Scientist: What stands out at this site on the conjugal transfer nickase/helicase domain-containing protein from Enterobacterales?

Colleague: A loop glutamate, which forms salt bridges with two arginines of the starting nanobody. All structures and binding effects here are computed predictions, not measurements.

Scientist: The target sequence is: MRPGEAFWQWLVTGCRSGSLIPNKPDGRIHLVAGYVFLRAPGIFHQYLTETNVPGEDKARLQKAFERLGHHRQDNGTMYTCQLYQNEQREGRFQKLSGYLVLASKIFKGDNNPGDNPLLIVI

The starting nanobody, numbered sequentially rather than by an antibody scheme, is: QVQLVESGGGLVQAGGSLRLSCAASGATSSNSVMTWFRQAPGKEREFVAAVNGPGFIKTYLPSVKGRFTISRDNAKNTVYLQMSSLKPEDTAVYYCGGPNDYDSGDREDWYYWGQGTQVTVSS

Backbone model:
């Protein structure tokens, strides 16, 4: 299996099975505005660590994922989210970079958790 | 300096509709996220909806999702909140705003918001 396809299958399978849990405070997978936001490059490091794939380069993996074309690309390749400390989503925030993928490409009905209430896409 | 002026509020029967506007004057950026908040008497201000700079990513408070639609017209520097199926619990003063700096933590770094616009939904 090609590296990008293996990463994608790990992501989809993990999210659907519950072995990957979105919306964790320091996590790499978040739901926002009908999308799954995949924090990069951290999500690729997480994959390589969890699957122990020998010899796979994070940068090559990230490019291989991009070639699959699952992510939204209307204004470039990546998007930024503001991660707030409160559900009012005002005041201090951290900027996170990553990819937006339609949630329907990753989750099906009973495995589609709600949005992270601390995030806004910019 | 940027000034934001909210308008379009009023008294409406439950089930009715209103369209709020947020007009910006002064120097603005189409890359700025814009947000609607609301505050009812005796309650904390709460997030209602946000729209990203280009206008195609929209985030909603769960209780208004499907009833409210946020949008923007960057040529007019105006953000809208279309409210439908209004309920008495939507009664509040509605404000718009957005951060001046993506890394800023202080609310004084946000665009000014004025007096807001009152929305009253009667039963």

Mutations are always in the binder. Take p.Gly105Ala in CDR3, where the glycine makes a backbone hydrogen bond with target Arg92. Which way would binding move?

Colleague: Probably nowhere; the prediction stays flat. Alanine loses that bond and only grazes target Arg92 and Phe93, so the bond seems dispensable. The starting design stays.

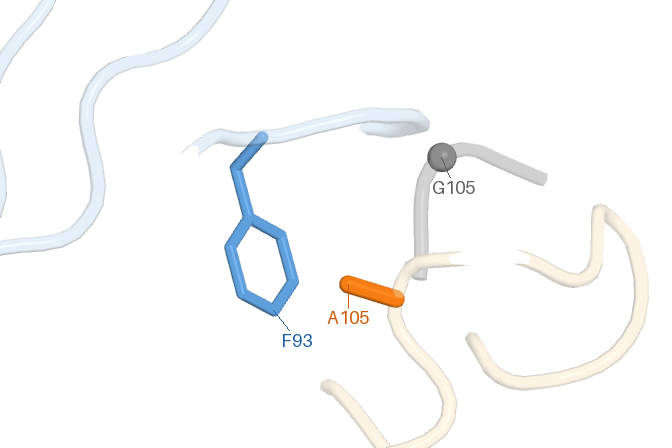
The site of p.Gly105Ala near target Phe93, with old side chains gray, new ones orange and target residues blue. Only one of the repeated predictions is pictured each time, with dashes for its possible hydrogen bonds; the text follows the consensus of the predictions, so the two can differ.

Scientist: Next come p.Asn52Ile and p.Ile57Trp in CDR2, with p.Asp103His and p.Arg107Tyr in CDR3. Asn52 rests on target Ile122, and Ile57 on Tyr35 and Val121. Asp103 and Arg107 form salt bridges with target Lys95 and Glu90. Is binding impaired?

Colleague: Yes, severely in the prediction, and no reliable pose emerges. Removing two charge pairs while crowding a hydrophobic patch could explain it, but the effects can't be separated.

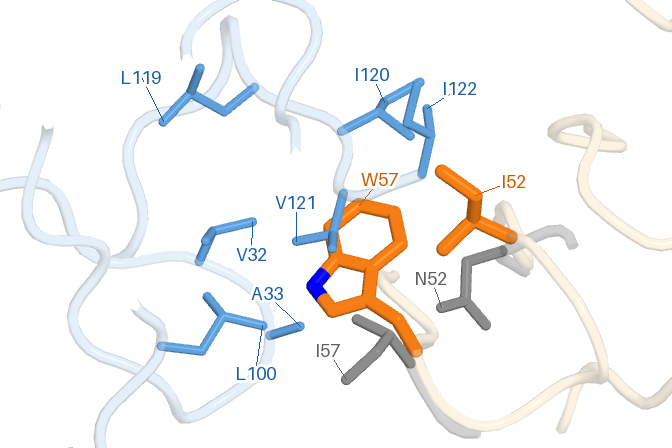
Mutations p.Ile57Trp and p.Asn52Ile on the earlier pose, near target Val32, Val121 and Ile122.

Scientist: Pro99 in CDR3 brushes target Gln82 and Phe93, and Gly105 still bonds to Arg92. Is p.Pro99Gly with p.Gly105Lys a gain-of-binding variant?

Colleague: No, it is predicted to lose binding. Neither new residue keeps a stable contact. Losing proline's rigidity may loosen the loop, or lysine may sit poorly near target Arg92.

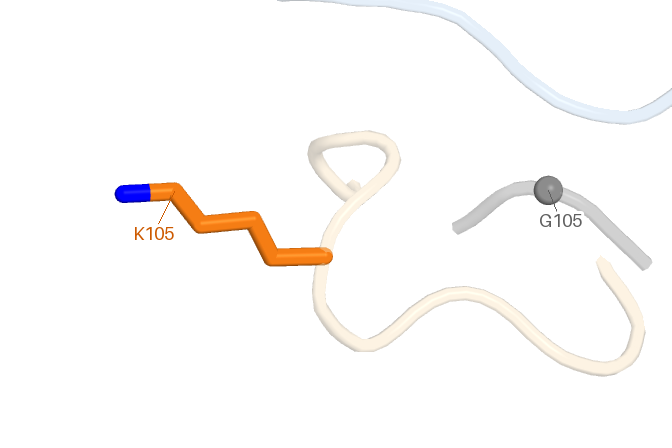
The site of p.Gly105Lys, with no target residue near enough to draw.

Scientist: Consider p.Ile57Gln, p.Thr59Pro, p.Tyr102Arg and p.Gly105Leu. Ile57 and Gly105 have the contacts described, Thr59 in CDR2 skims target Val32, Ala33, Arg89 and Leu119, and Tyr102 in CDR3 lies against Lys95 and Ile122. Does this set hurt binding?

Colleague: Yes, predicted binding falls sharply, leaving no trustworthy pose. Glutamine puts a polar group on a hydrophobic patch, and arginine may repel target Lys95, though no single cause is established.

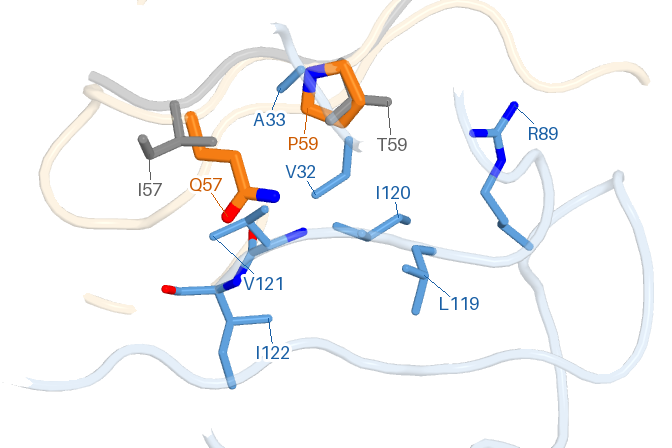
Mutations p.Ile57Gln and p.Thr59Pro on the earlier pose, near target Val32, Ala33 and Val121.

Scientist: Tyr111 in CDR3 has no stable target contact. If the best design so far acquires p.Tyr111Lys, where does binding go?

Colleague: Upward, most likely. Lysine makes no stable contact either, and binder Ala50 loses its packing on target Ile120, so the contacts don't explain the gain. This becomes the best design so far.

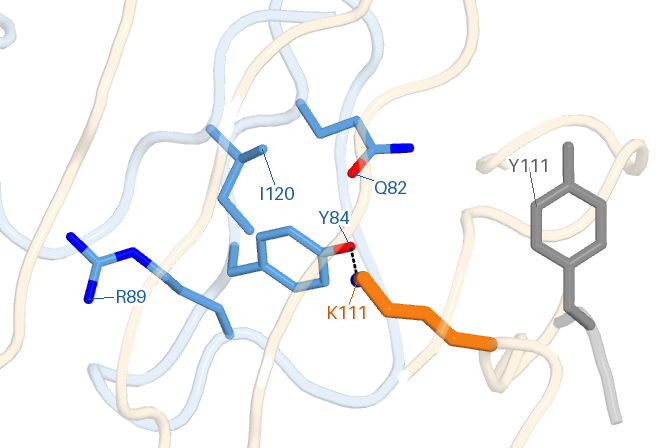
The site of p.Tyr111Lys near target Gln82, Tyr84, Arg89 and Ile120.

Scientist: Asn52 now nestles against target Val121 and Ile122. Is binding impaired by p.Asn52Arg?

Colleague: Yes, greatly, according to the prediction, which finds no dependable pose. A long, charged side chain probably can't fit against that hydrophobic end of the target chain.

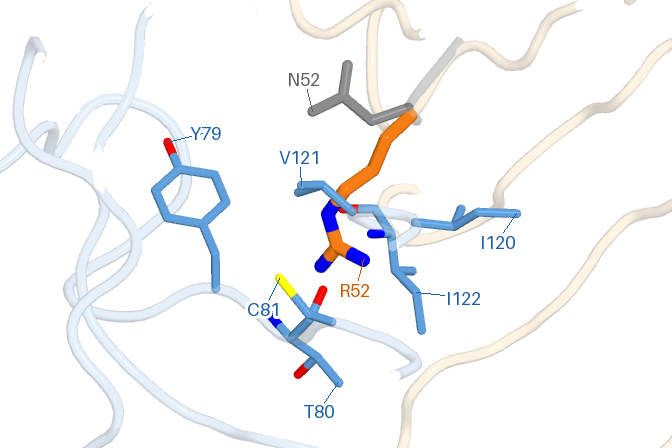
Mutation p.Asn52Arg on the earlier pose, near target Tyr79, Val121 and Ile122.

Scientist: Val33 in CDR1 contacts target Ile120 and Ile122, while Tyr102 now only grazes Phe93. Should p.Val33Ala with p.Tyr102Asp count as a gain?

Colleague: Yes, it gains predicted binding, and both are carried forward. Alanine keeps only the Ile122 contact, and aspartate has no lasting partner. A smaller side chain might let the surfaces settle together, or the negative charge might suit nearby target Lys95.

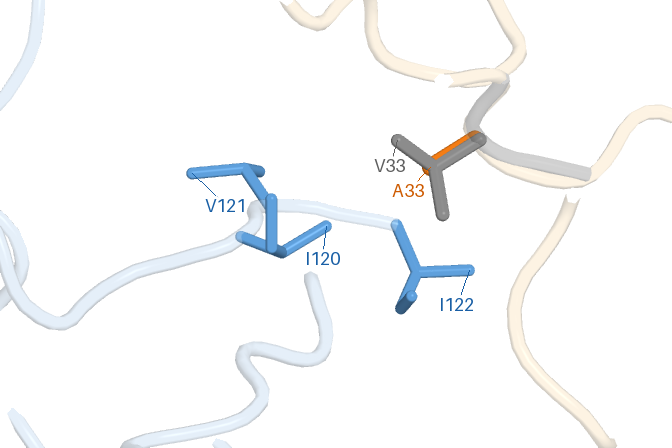
Mutation p.Val33Ala beside target Ile120, Val121 and Ile122.

Scientist: Now p.Asn31Thr in CDR1, with p.Pro99Gln, p.Asn100Asp and p.Asp109Ser in CDR3. Asn31 has no stable contact, and Pro99 leans on target Gln82. Asn100 brushes Gln82 and Phe93, and Asp109 brushes Gly91, Arg92 and Phe93. Do these hurt binding?

Colleague: No, they are predicted to help, and all join the best design so far. Gln99 hydrogen-bonds to target Gln82 and Tyr84. Ser109 packs against Tyr84 and Glu90 and bonds to the Gly91 backbone, including through its own backbone. Thr31 and Asp100 make no lasting contact. The new bonds plausibly anchor CDR3, and serine may avoid repulsion from target Glu90, but the credit belongs to the set.

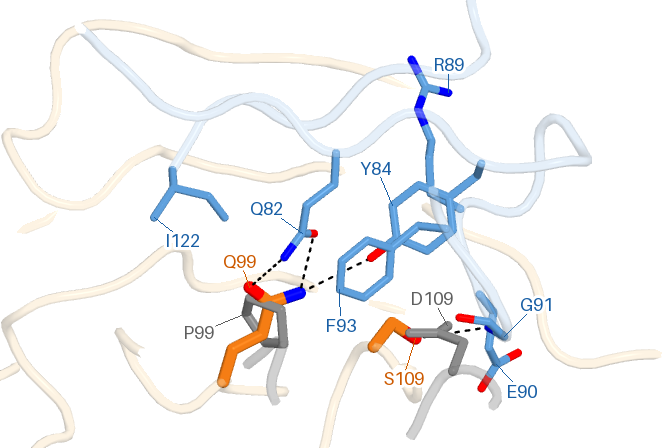
Mutations p.Asp109Ser and p.Pro99Gln near target Gln82, Tyr84, Glu90 and Gly91.

Scientist: Suppose we add p.Asn52Thr, p.Ile57Pro, p.Gly105Arg and p.Arg107Ala. Asn52 sits on target Val121 and Ile122, and Ile57 on Tyr35, Leu100 and Val121. Gly105 now lacks stable contacts, and Arg107 only skims Gly91, Arg92 and Phe93. Which way does binding move?

Colleague: Steeply downward, most likely, with no credible pose. I suspect the CDR2 changes, since they replace well-packed residues and proline may distort the backbone.

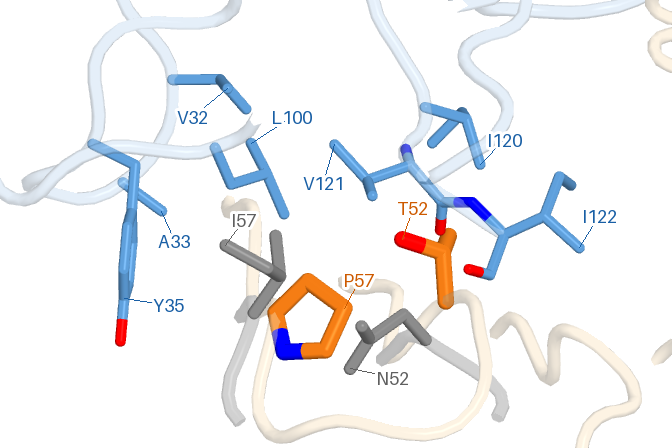
Mutations p.Ile57Pro and p.Asn52Thr on the earlier pose, near target Tyr35, Leu100, Val121 and Ile122.

Scientist: Lys58 in CDR2 just reaches target Ala33, and Arg107 has those same light contacts. Is binding impaired by p.Lys58Pro with p.Arg107Leu?

Colleague: Yes, the prediction is weaker. Leucine packs against target Phe93, but CDR2 shifts: Asn52 loses target Val121, and Phe56 loses Tyr35 and Arg72, although Ile57 gains contacts. Proline's restricted backbone may be responsible.

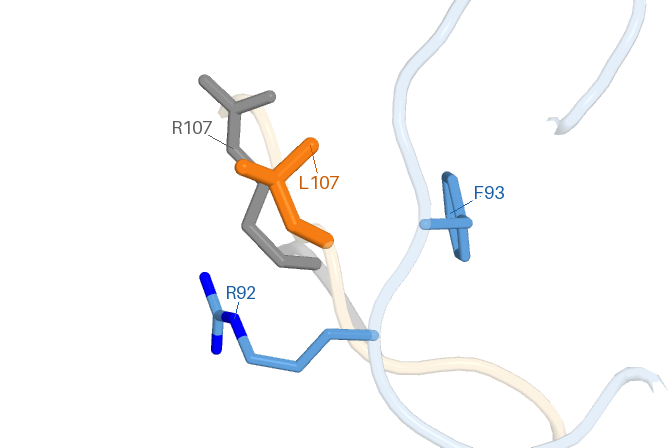
Mutation p.Arg107Leu beside target Arg92 and Phe93.

Scientist: What about p.Ala33Pro, p.Pro54Phe, p.Ser104Gly and p.Ser109Lys? Binder Ala33 touches target Ile122, Pro54 in CDR2 touches Asn75, Ser104 in CDR3 has no stable partner, and Ser109 bonds to Gly91. Is this a gain-of-binding variant?

Colleague: No, predicted binding declines. Pro33 adds target Ile120 and Phe54 adds Tyr79, but Lys109 trades serine's bonds for packing on Phe93. Framework Phe47 also loses its hold on target Gln88 and Ile120. Extra packing apparently can't replace those anchors.

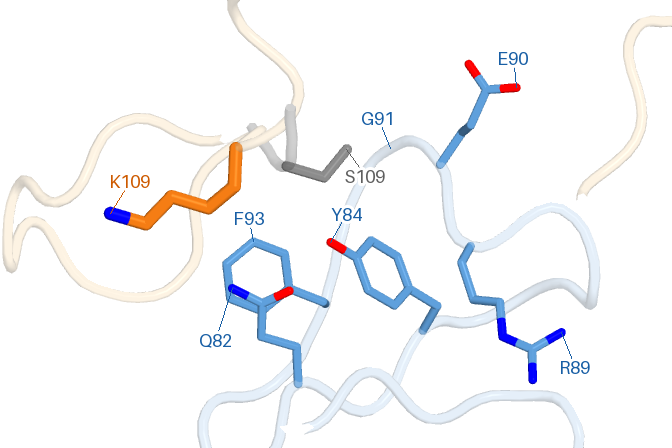
Mutation p.Ser109Lys near target Tyr84, Glu90, Gly91 and Phe93.

Scientist: Ile57 covers target Tyr35, Leu100 and Val121, while Asp101 in CDR3 has no stable contact. Does p.Ile57Leu with p.Asp101Leu hurt binding?

Colleague: No, predicted binding is essentially unchanged, so neither is kept. Leu57 retains those partners and adds target Val32 and Ala33, while Leu101 finds none. The patch seems to accept a similar aliphatic side chain.

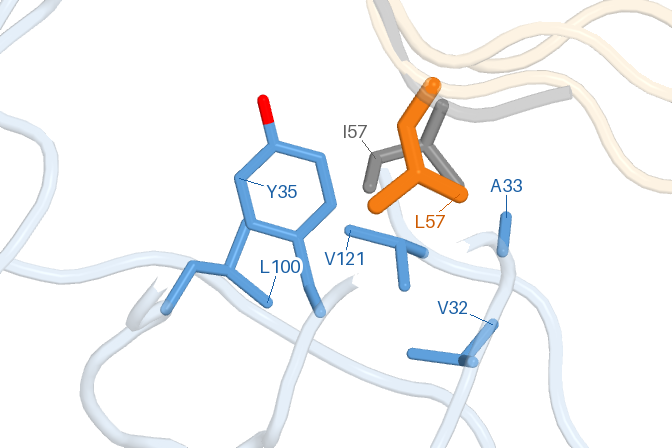
Mutation p.Ile57Leu among target Val32, Ala33, Tyr35, Leu100 and Val121.

Scientist: Ser109 lies against target Tyr84 and Glu90 and bonds to Gly91. Where would p.Ser109Ile alone send binding?

Colleague: Downward, most likely. Isoleucine holds no stable contact, binder Phe47 again loses target Gln88 and Ile120, and binder Trp110 loses its bond to the Arg89 backbone. A small polar residue probably lets this stretch approach closely, which would also fit the lysine result.

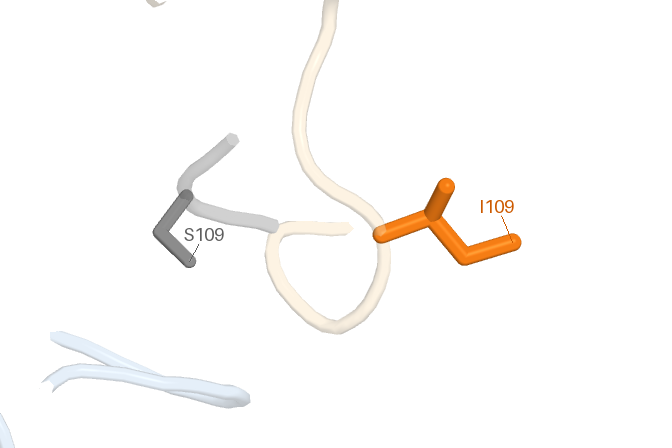
The site of p.Ser109Ile, with no target residue within drawing range.

Scientist: Take p.Thr31Ser, p.Pro54Lys, p.Asp102Tyr and p.Arg107Pro. Thr31 and Asp102 lack stable contacts, Pro54 rests on target Asn75, and Arg107 skims Gly91 through Phe93. Is binding impaired?

Colleague: Yes, heavily in the prediction. The new residues only graze the target, binder Phe56 loses target Tyr35 and Leu100, and Phe47 loses its Gln88 bond. Removing one proline and adding another may reshape both loops.

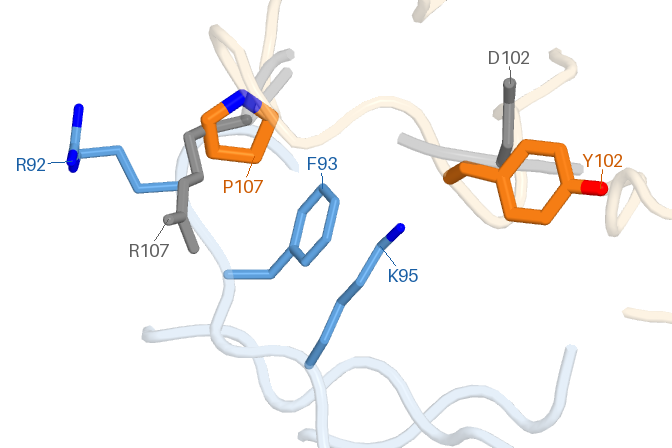
Mutations p.Arg107Pro and p.Asp102Tyr near target Arg92, Phe93 and Lys95.

Scientist: Consider p.Ser29Phe, p.Lys58Thr, p.Gln99Gly and p.Arg107Pro. Ser29 in CDR1 has no stable partner, Lys58 and Arg107 touch lightly as before, and Gln99 bonds to target Gln82 and Tyr84. Do they make a gain-of-binding variant?

Colleague: No, it is expected to lose binding. Thr58 still brushes target Ala33, the other new residues make no lasting contact, and Phe47's Gln88 bond disappears. Losing glutamine's hydrogen bonds is a plausible cause, though it isn't isolated.

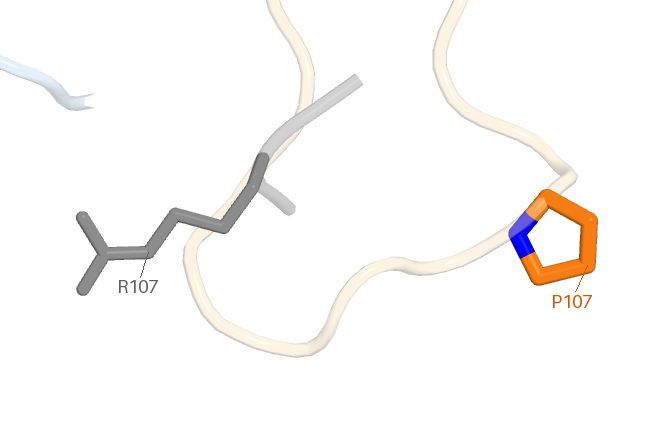
The site of p.Arg107Pro, with no target residue close enough to show.

Scientist: Which design is best overall?

Colleague: The one carrying p.Asn31Thr, p.Val33Ala, p.Pro99Gln, p.Asn100Asp, p.Tyr102Asp, p.Asp109Ser and p.Tyr111Lys. It is predicted to bind far better than the start, with a confidently modelled interface.

Its sequence is: QVQLVESGGGLVQAGGSLRLSCAASGATSSTSAMTWFRQAPGKEREFVAAVNGPGFIKTYLPSVKGRFTISRDNAKNTVYLQMSSLKPEDTAVYYCGGQDDDDSGDRESWKYWGQGTQVTVSS

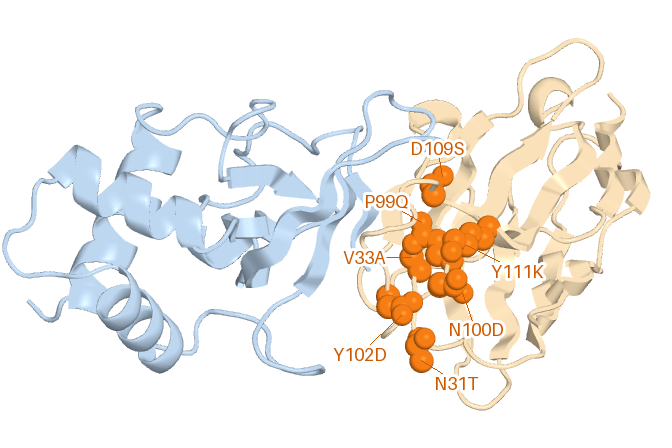
The final complex, with the target pale blue, the binder pale orange and side chains that differ from the start as orange spheres.

Scientist: So what does this target want from a binder?

Colleague: The predictions favor close packing on its hydrophobic patch and hydrogen bonds along its loop. Binder Ala33 and Asn52 sit compactly against target Ile122, while aromatic Phe56 and an isoleucine or leucine at 57 cover Tyr35 and Leu100. Binder Gln99 bonds to target Gln82 and Tyr84, and small, polar Ser109 to Gly91. Framework Arg45 and Phe37 meet target Glu90, while Phe47 and Trp110 hold Gln88, Arg89 and Ile120.

The predictions argue against arginine at binder position 52 and bulk at 109. Less certainly, since these changes come in groups, they disfavor glycine at 99 and new prolines in CDR2 or at 107.